# Mutating a nanobody against a glutaredoxin-related protein

The target was a glutaredoxin-related protein from *Peptostreptococcus*.

Target sequence: MKKLYGSYLCPDCLPAIEFLENNNIDFEFVNITDSISSLKEFLYLRDNEAAFDNIKKENFVGIPCLVDNGKIYFQEEILNNEL

Starting nanobody, numbered sequentially along the chain: EVQLVESGGGVVQPGGSLRLSCAASGFTFSNYVDHWVRQAPGKGPEWVSSIYSVGGFTLYADSVKGRFTISRDNSKNTLYLQMNSLRPEDTALYYCARTRGGYGYFDYDDVWRYYSSQGTLVTVSS

Predicted complex (target, then binder):
């Protein structure tokens, strides 16, 4: 099951959600601003994956972030259908 | 650094239309988001609309949805806001802003930190 980490407080996530839904791609939405549990799940990913290294250096949150079978995709990759 | 200059404001009657422009110049990243923000007299800033450079996805505040249209002309590096069916409550100083997109850089409450200080005034009055 694909997991999309994001938040409705972060508008960058909305184009990704719309793209996935319009293309009938099943995913679980993990809203990182809904609970500490969801936030911790995302932070564990963000703190342990090299894909976030430059994102952290530039002080970005790193959402939207889609995870599928250990592969990580950010907004532009999702919108370009590079899944 | 990007420079943003708003224009196109004026006085218009209720039900009328107006098109705002925001000319951008200077250096920017390839994945950015352009925004319109407004501030009515005596009120705090209110986000109005956004458009993404990647994919052209558009967002609108509920208060303007169906009446306002955001667009961009990449050949002129110019952002537009077409405002139709204007109401007195749309009276405000309108600002444009540009933020980085794609990695969770902004939220609606913070976009006003990135707008130009000049703005363009829209007055909707009989």

All structures and outcomes here were computed, so each verdict describes a predicted interface that no experiment has tested.

## 1. Y103S

The Y103S design, mutated in the nanobody's third binding loop (CDR3), scored below the starting sequence, which served as the reference. Y103 had rested against target residues I55, F60 and F74, while its backbone formed hydrogen bonds to the target's D12, V61 and G62. With serine, the complex could not be modelled reliably. Serine offers the same backbone groups, so the likely deficit was the large nonpolar surface of the ring.

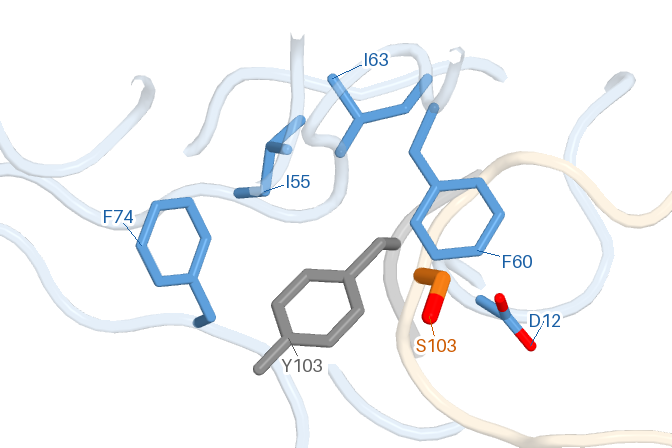
Y103S is shown with target residues D12, I55, F60, I63 and F74, with the old side chain in gray, the new one in orange and the target's residues in blue. Throughout, dashed lines are the polar contacts of just the one model drawn; a bond that most other predictions lack is treated as absent in the text.

## 2. L59I

L59I, at the end of the second binding loop (CDR2), ranked about level with the reference and was not kept. The leucine had only grazed target P11 and L14, and the isoleucine made no lasting contact. Little apparently depended on the shape of this peripheral side chain.

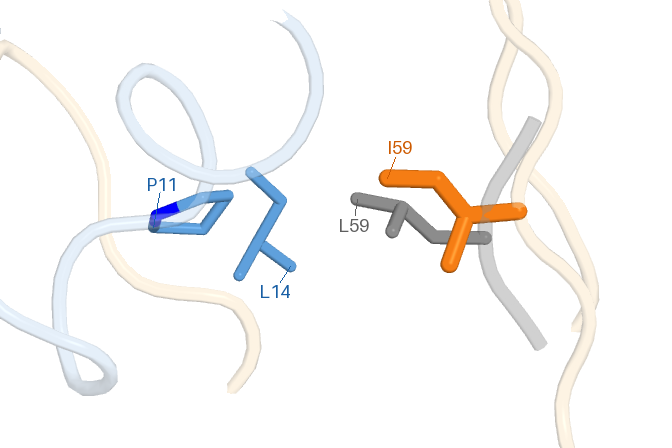
L59I is shown beside target P11 and L14.

## 3. G102H

With G102H in CDR3, the design was a far poorer predicted binder than the reference. The glycine backbone had formed a hydrogen bond to target D12, whereas the mutant had no dependable binding geometry. Glycine fits tight spaces and adopts backbone angles that strain other residues, and either property may have been needed here.

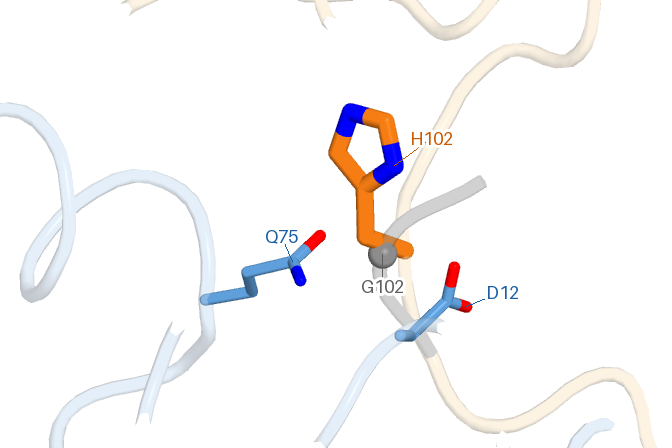
G102H appears with target D12 and Q75.

## 4. D107V

The CDR3 mutation D107V left the ranking essentially unchanged, and the reference stood. The aspartate had made no persistent contact with the target, and the valine merely brushed target L9 and P11. So light a touch probably buried too little nonpolar surface to matter.

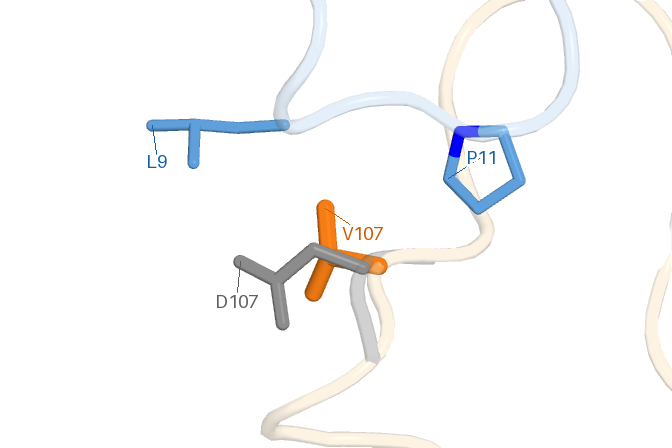
D107V is drawn with target L9 and P11.

## 5. F57L, R100N and Y108H

A design combining F57L in CDR2 with R100N and Y108H in CDR3 ranked far lower than the reference. F57 had covered target L14 and P15, R100 had formed a salt bridge with target E58 while leaning on target F60, and Y108 had lain against target P11.

The triple mutant gave no trustworthy model of the complex. It had at once lost an aromatic ring, given up a positive charge and exchanged a tyrosine for a smaller, more polar ring, so the decline could not be assigned to any one mutation.

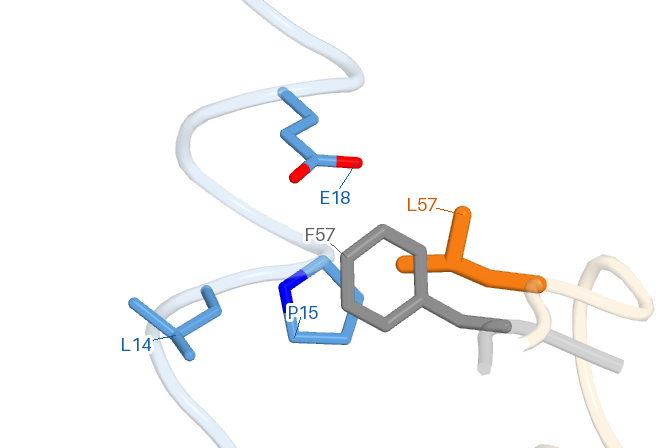
F57L is shown with target L14, P15 and E18.

## 6. G101Q

G101Q, in CDR3, scored below the reference. The glycine had been in marginal contact with target D12, and with glutamine the nanobody could not be placed with confidence. A long polar side chain may have been hard to accommodate next to binder residues 102–104, whose backbone bonded to that aspartate.

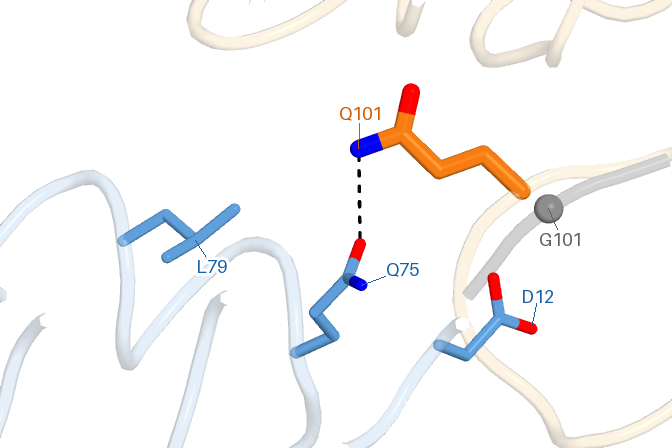
G101Q appears with target D12, Q75 and L79.

## 7. G101A

G101A, at the same position, scored above the reference and replaced it. Alanine touched target D12 as lightly as glycine had, so the contacts did not explain the gain. One possibility is that a methyl group restricted the loop's flexibility while remaining small enough to fit where glutamine had been unfavorable.

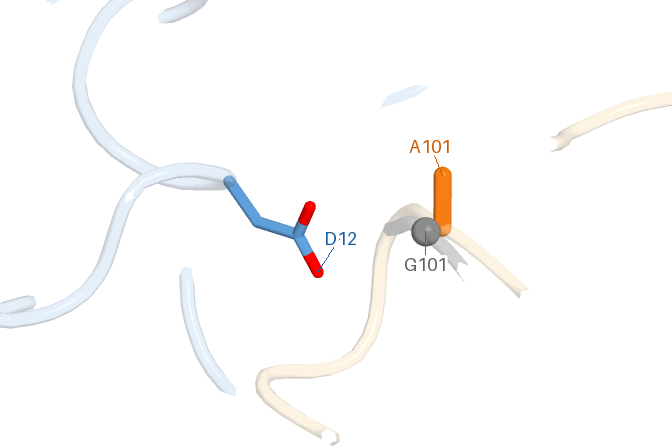
G101A is shown beside target D12.

## 8. Y105G

Adding Y105G in CDR3 gave a better predicted binder, and the reference now carried both G101A and Y105G. The tyrosine had lain against target F60, whereas glycine only skimmed target D12 and F60. Meanwhile, binder Y103 gained a main-chain hydrogen bond with target I63.

Removing the ring may have let the loop settle more closely along the target's backbone. The side chain had been in contact with the target, yet the design fared better without it.

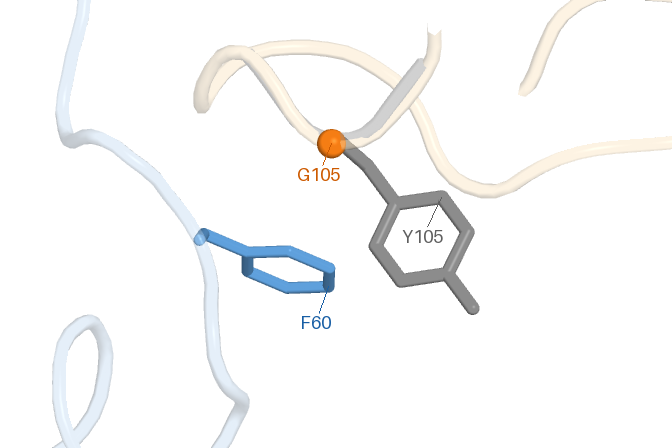
Y105G is drawn with target F60.

## 9. G102F

The G102F design ranked far lower than the reference. Glycine had still been bonding through its backbone to target D12, and phenylalanine, like histidine before it, left no reliable bound arrangement. Because a polar ring and a nonpolar ring fared alike, added bulk or lost backbone freedom was a likelier cause than polarity.

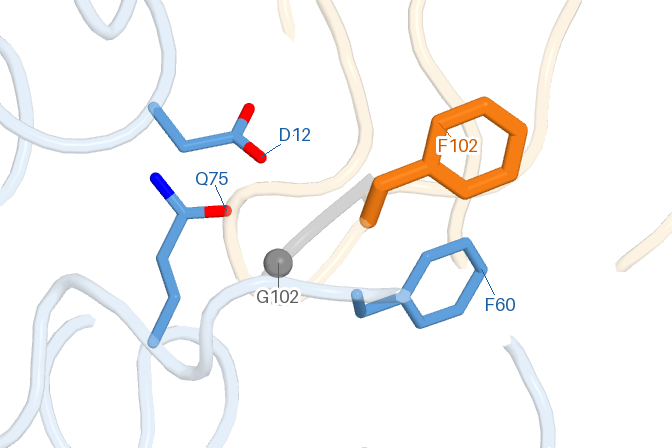
G102F appears with target D12, F60 and Q75.

## 10. Y103L

Y103L made the nanobody a poorer predicted binder than the reference. Leucine still reached target I55, F60 and F74 and kept the backbone hydrogen bonds to target D12, V61 and G62, but the bond with target I63 was lost. An aliphatic side chain thus preserved most of the contacts, although its branched shape may have seated the loop less well than a flat ring.

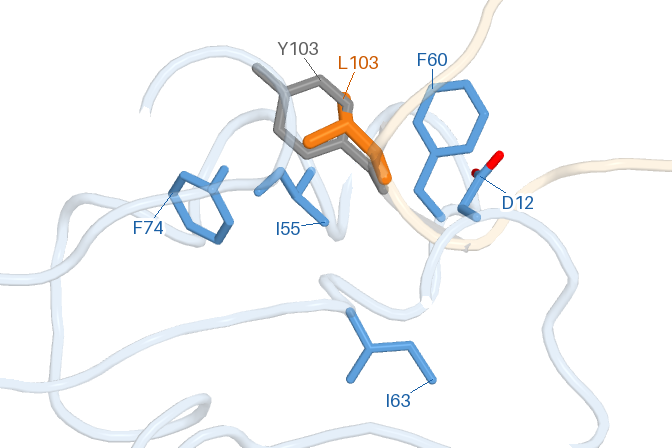
Y103L is shown among target D12, I55, F60, I63 and F74.

## 11. Y103F

With Y103F, the design scored about the same as the reference, which was retained. Phenylalanine reproduced the tyrosine's packing against target I55, F60 and F74 and all of its backbone hydrogen bonds, including the one with target I63. Taken with the serine and leucine designs, this suggested that the aromatic ring mattered and the hydroxyl was dispensable.

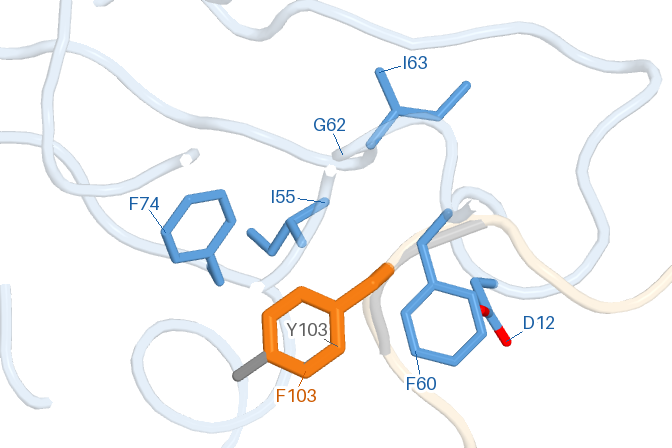
Y103F is drawn with target D12, I55, F60, G62, I63 and F74.

## 12. N31Q

N31Q, in the first binding loop (CDR1), ranked lower than the reference. The asparagine had formed a hydrogen bond to target Q75 and rested against target E76, and glutamine kept only the latter contact. Both side chains end in an amide, so the extra methylene probably carried that group out of bonding position.

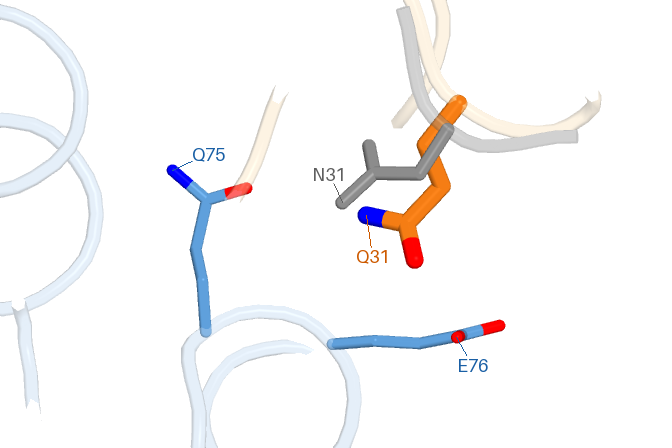
N31Q appears beside target Q75 and E76.

## 13. F57L

Made on its own, F57L scored below the reference. In that reference, the phenylalanine spanned L14, P15 and E18 on a target helix, of which leucine reached only P15.

Neighboring contacts shifted as well. Binder Y52 and L59 gained packing against target P11, but Y52 lost its contact with target P15, and binder V54 lost target L79. The smaller side chain appeared to alter how CDR2 as a whole sat on the target.

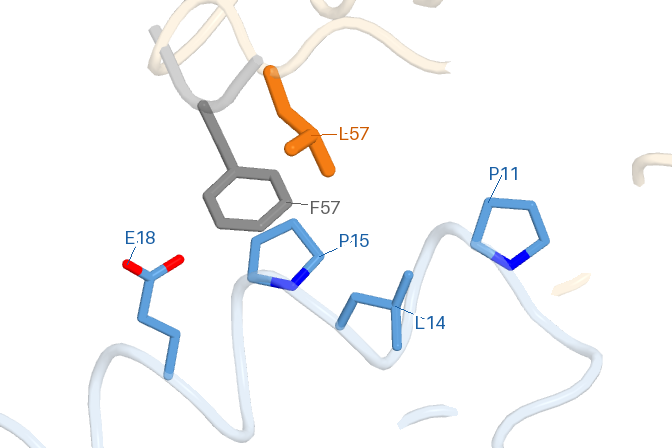
F57L is shown with target P11, L14, P15 and E18.

## 14. F57I

The F57I design was a far poorer predicted binder than the reference. Isoleucine also retained target P15 while losing target L14 and E18, and a new contact between binder L59 and target L14 did not make up the loss. Neither aliphatic residue seemed able to cover the helix as the ring had. The contacts did not show why isoleucine cost more than leucine, though its branching close to the backbone may have contributed.

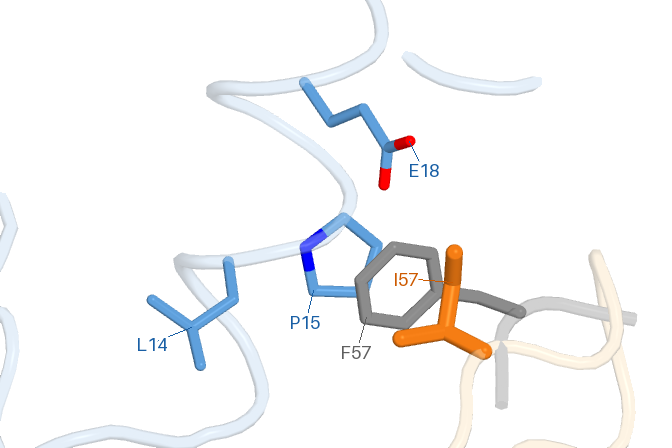
F57I is drawn with target L14, P15 and E18.

## 15. R100K, Y103F and Y108L

Together, the CDR3 mutations R100K, Y103F and Y108L ranked far higher than the reference, and all three were carried forward. K100 maintained the salt bridge with target E58 and the contact with target F60. F103 preserved the tyrosine's packing and backbone bonds, and L108 took over the contact with target P11.

Since each position kept its partners, the contacts did not account for the size of the gain. Y103F alone had made little difference, which pointed to one or both of the other mutations, or to the combination, but neither R100K nor Y108L was tested singly.

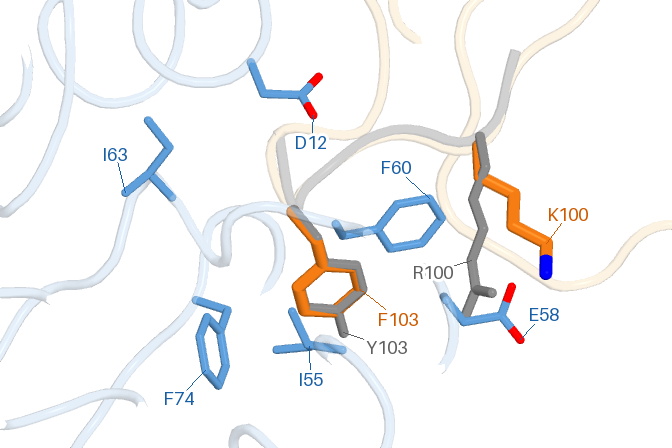
Y103F and R100K appear with target D12, I55, E58, F60, I63 and F74.

## 16. G104K

G104K, in CDR3, scored far below the new reference. The glycine backbone had formed hydrogen bonds to target D12 and to the main chain of target V61 and I63. With lysine, no convincing complex was predicted. Such a close approach between backbones probably left no room for a long, charged side chain, even with an acidic target residue nearby.

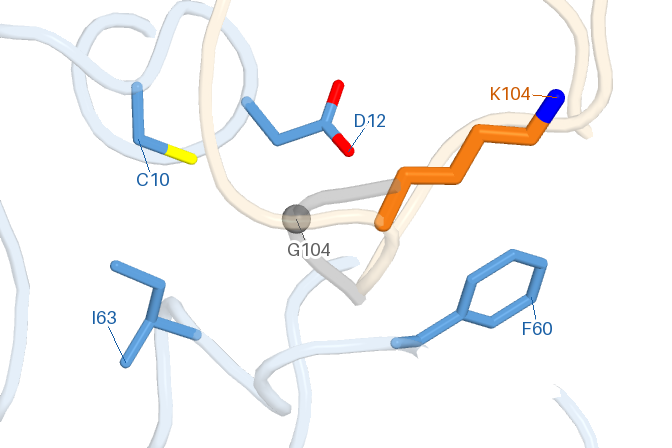
G104K is shown with target C10, D12, F60 and I63.

## 17. V54K

The CDR2 mutation V54K ranked lower than the reference. Valine had nestled against target E76 and L79. Lysine stayed against E76 and formed a salt bridge with it, but lost L79. Charged groups give up favorable interactions with water when they pair, and here the new bridge apparently did not repay the loss of nonpolar packing.

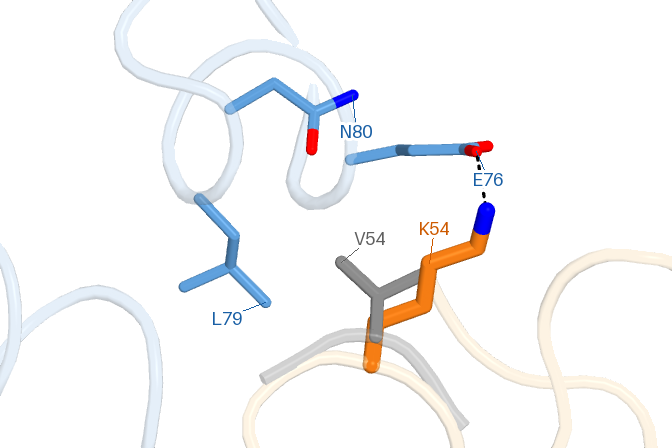
V54K is drawn with target E76, L79 and N80.

## The final design and what the target favors

Design 15 was the best overall and ranked far higher than the starting nanobody, with a confidently predicted interface. It carried R100K, G101A, Y103F, Y105G and Y108L, all in CDR3.

Final sequence: EVQLVESGGGVVQPGGSLRLSCAASGFTFSNYVDHWVRQAPGKGPEWVSSIYSVGGFTLYADSVKGRFTISRDNSKNTLYLQMNSLRPEDTALYYCARTKAGFGGFDLDDVWRYYSSQGTLVTVSS

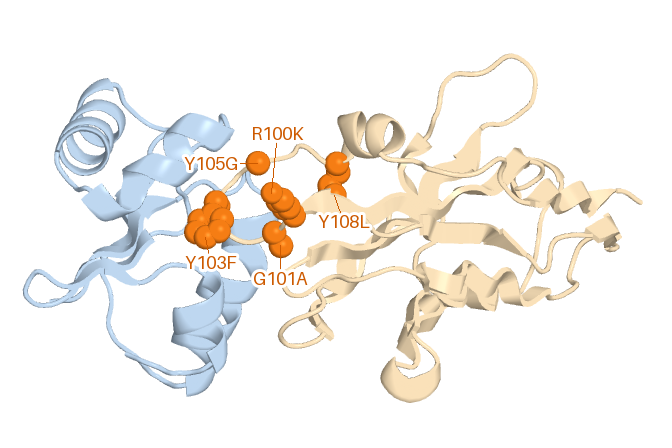
The whole final complex is shown with the target in pale blue, the binder in pale orange and the side chains that differ from the start as orange spheres.

The predictions favored a CDR3 whose backbone at positions 102–104 could bond to target D12, with 103 and 104 also pairing with the target's main chain between V61 and I63. That meant glycine at 102 and 104, flanking a phenylalanine or tyrosine at 103 that lay against target I55, F60 and F74. Small residues were preferred on either side, namely alanine at 101 and glycine at 105. The best design also placed a positive side chain at 100 opposite target E58, and the nonpolar F106 and L108 against target P11.

In the other loops, the predictions favored phenylalanine at 57 across target L14, P15 and E18, valine at 54 against target E76 and L79, and asparagine at 31 for the hydrogen bond to target Q75. Binder Y52, which bonded to target P11 and D12, was never varied, and the mutations tried at 59 and 107 mattered little.

The changes with the largest predicted costs as single mutations were bulky side chains at 102 or 104 and isoleucine at 57. The predictions also argued against leucine at 57, removing the ring at 103, placing glutamine at 31 or 101, and trading the nonpolar contact at 54 for a salt bridge.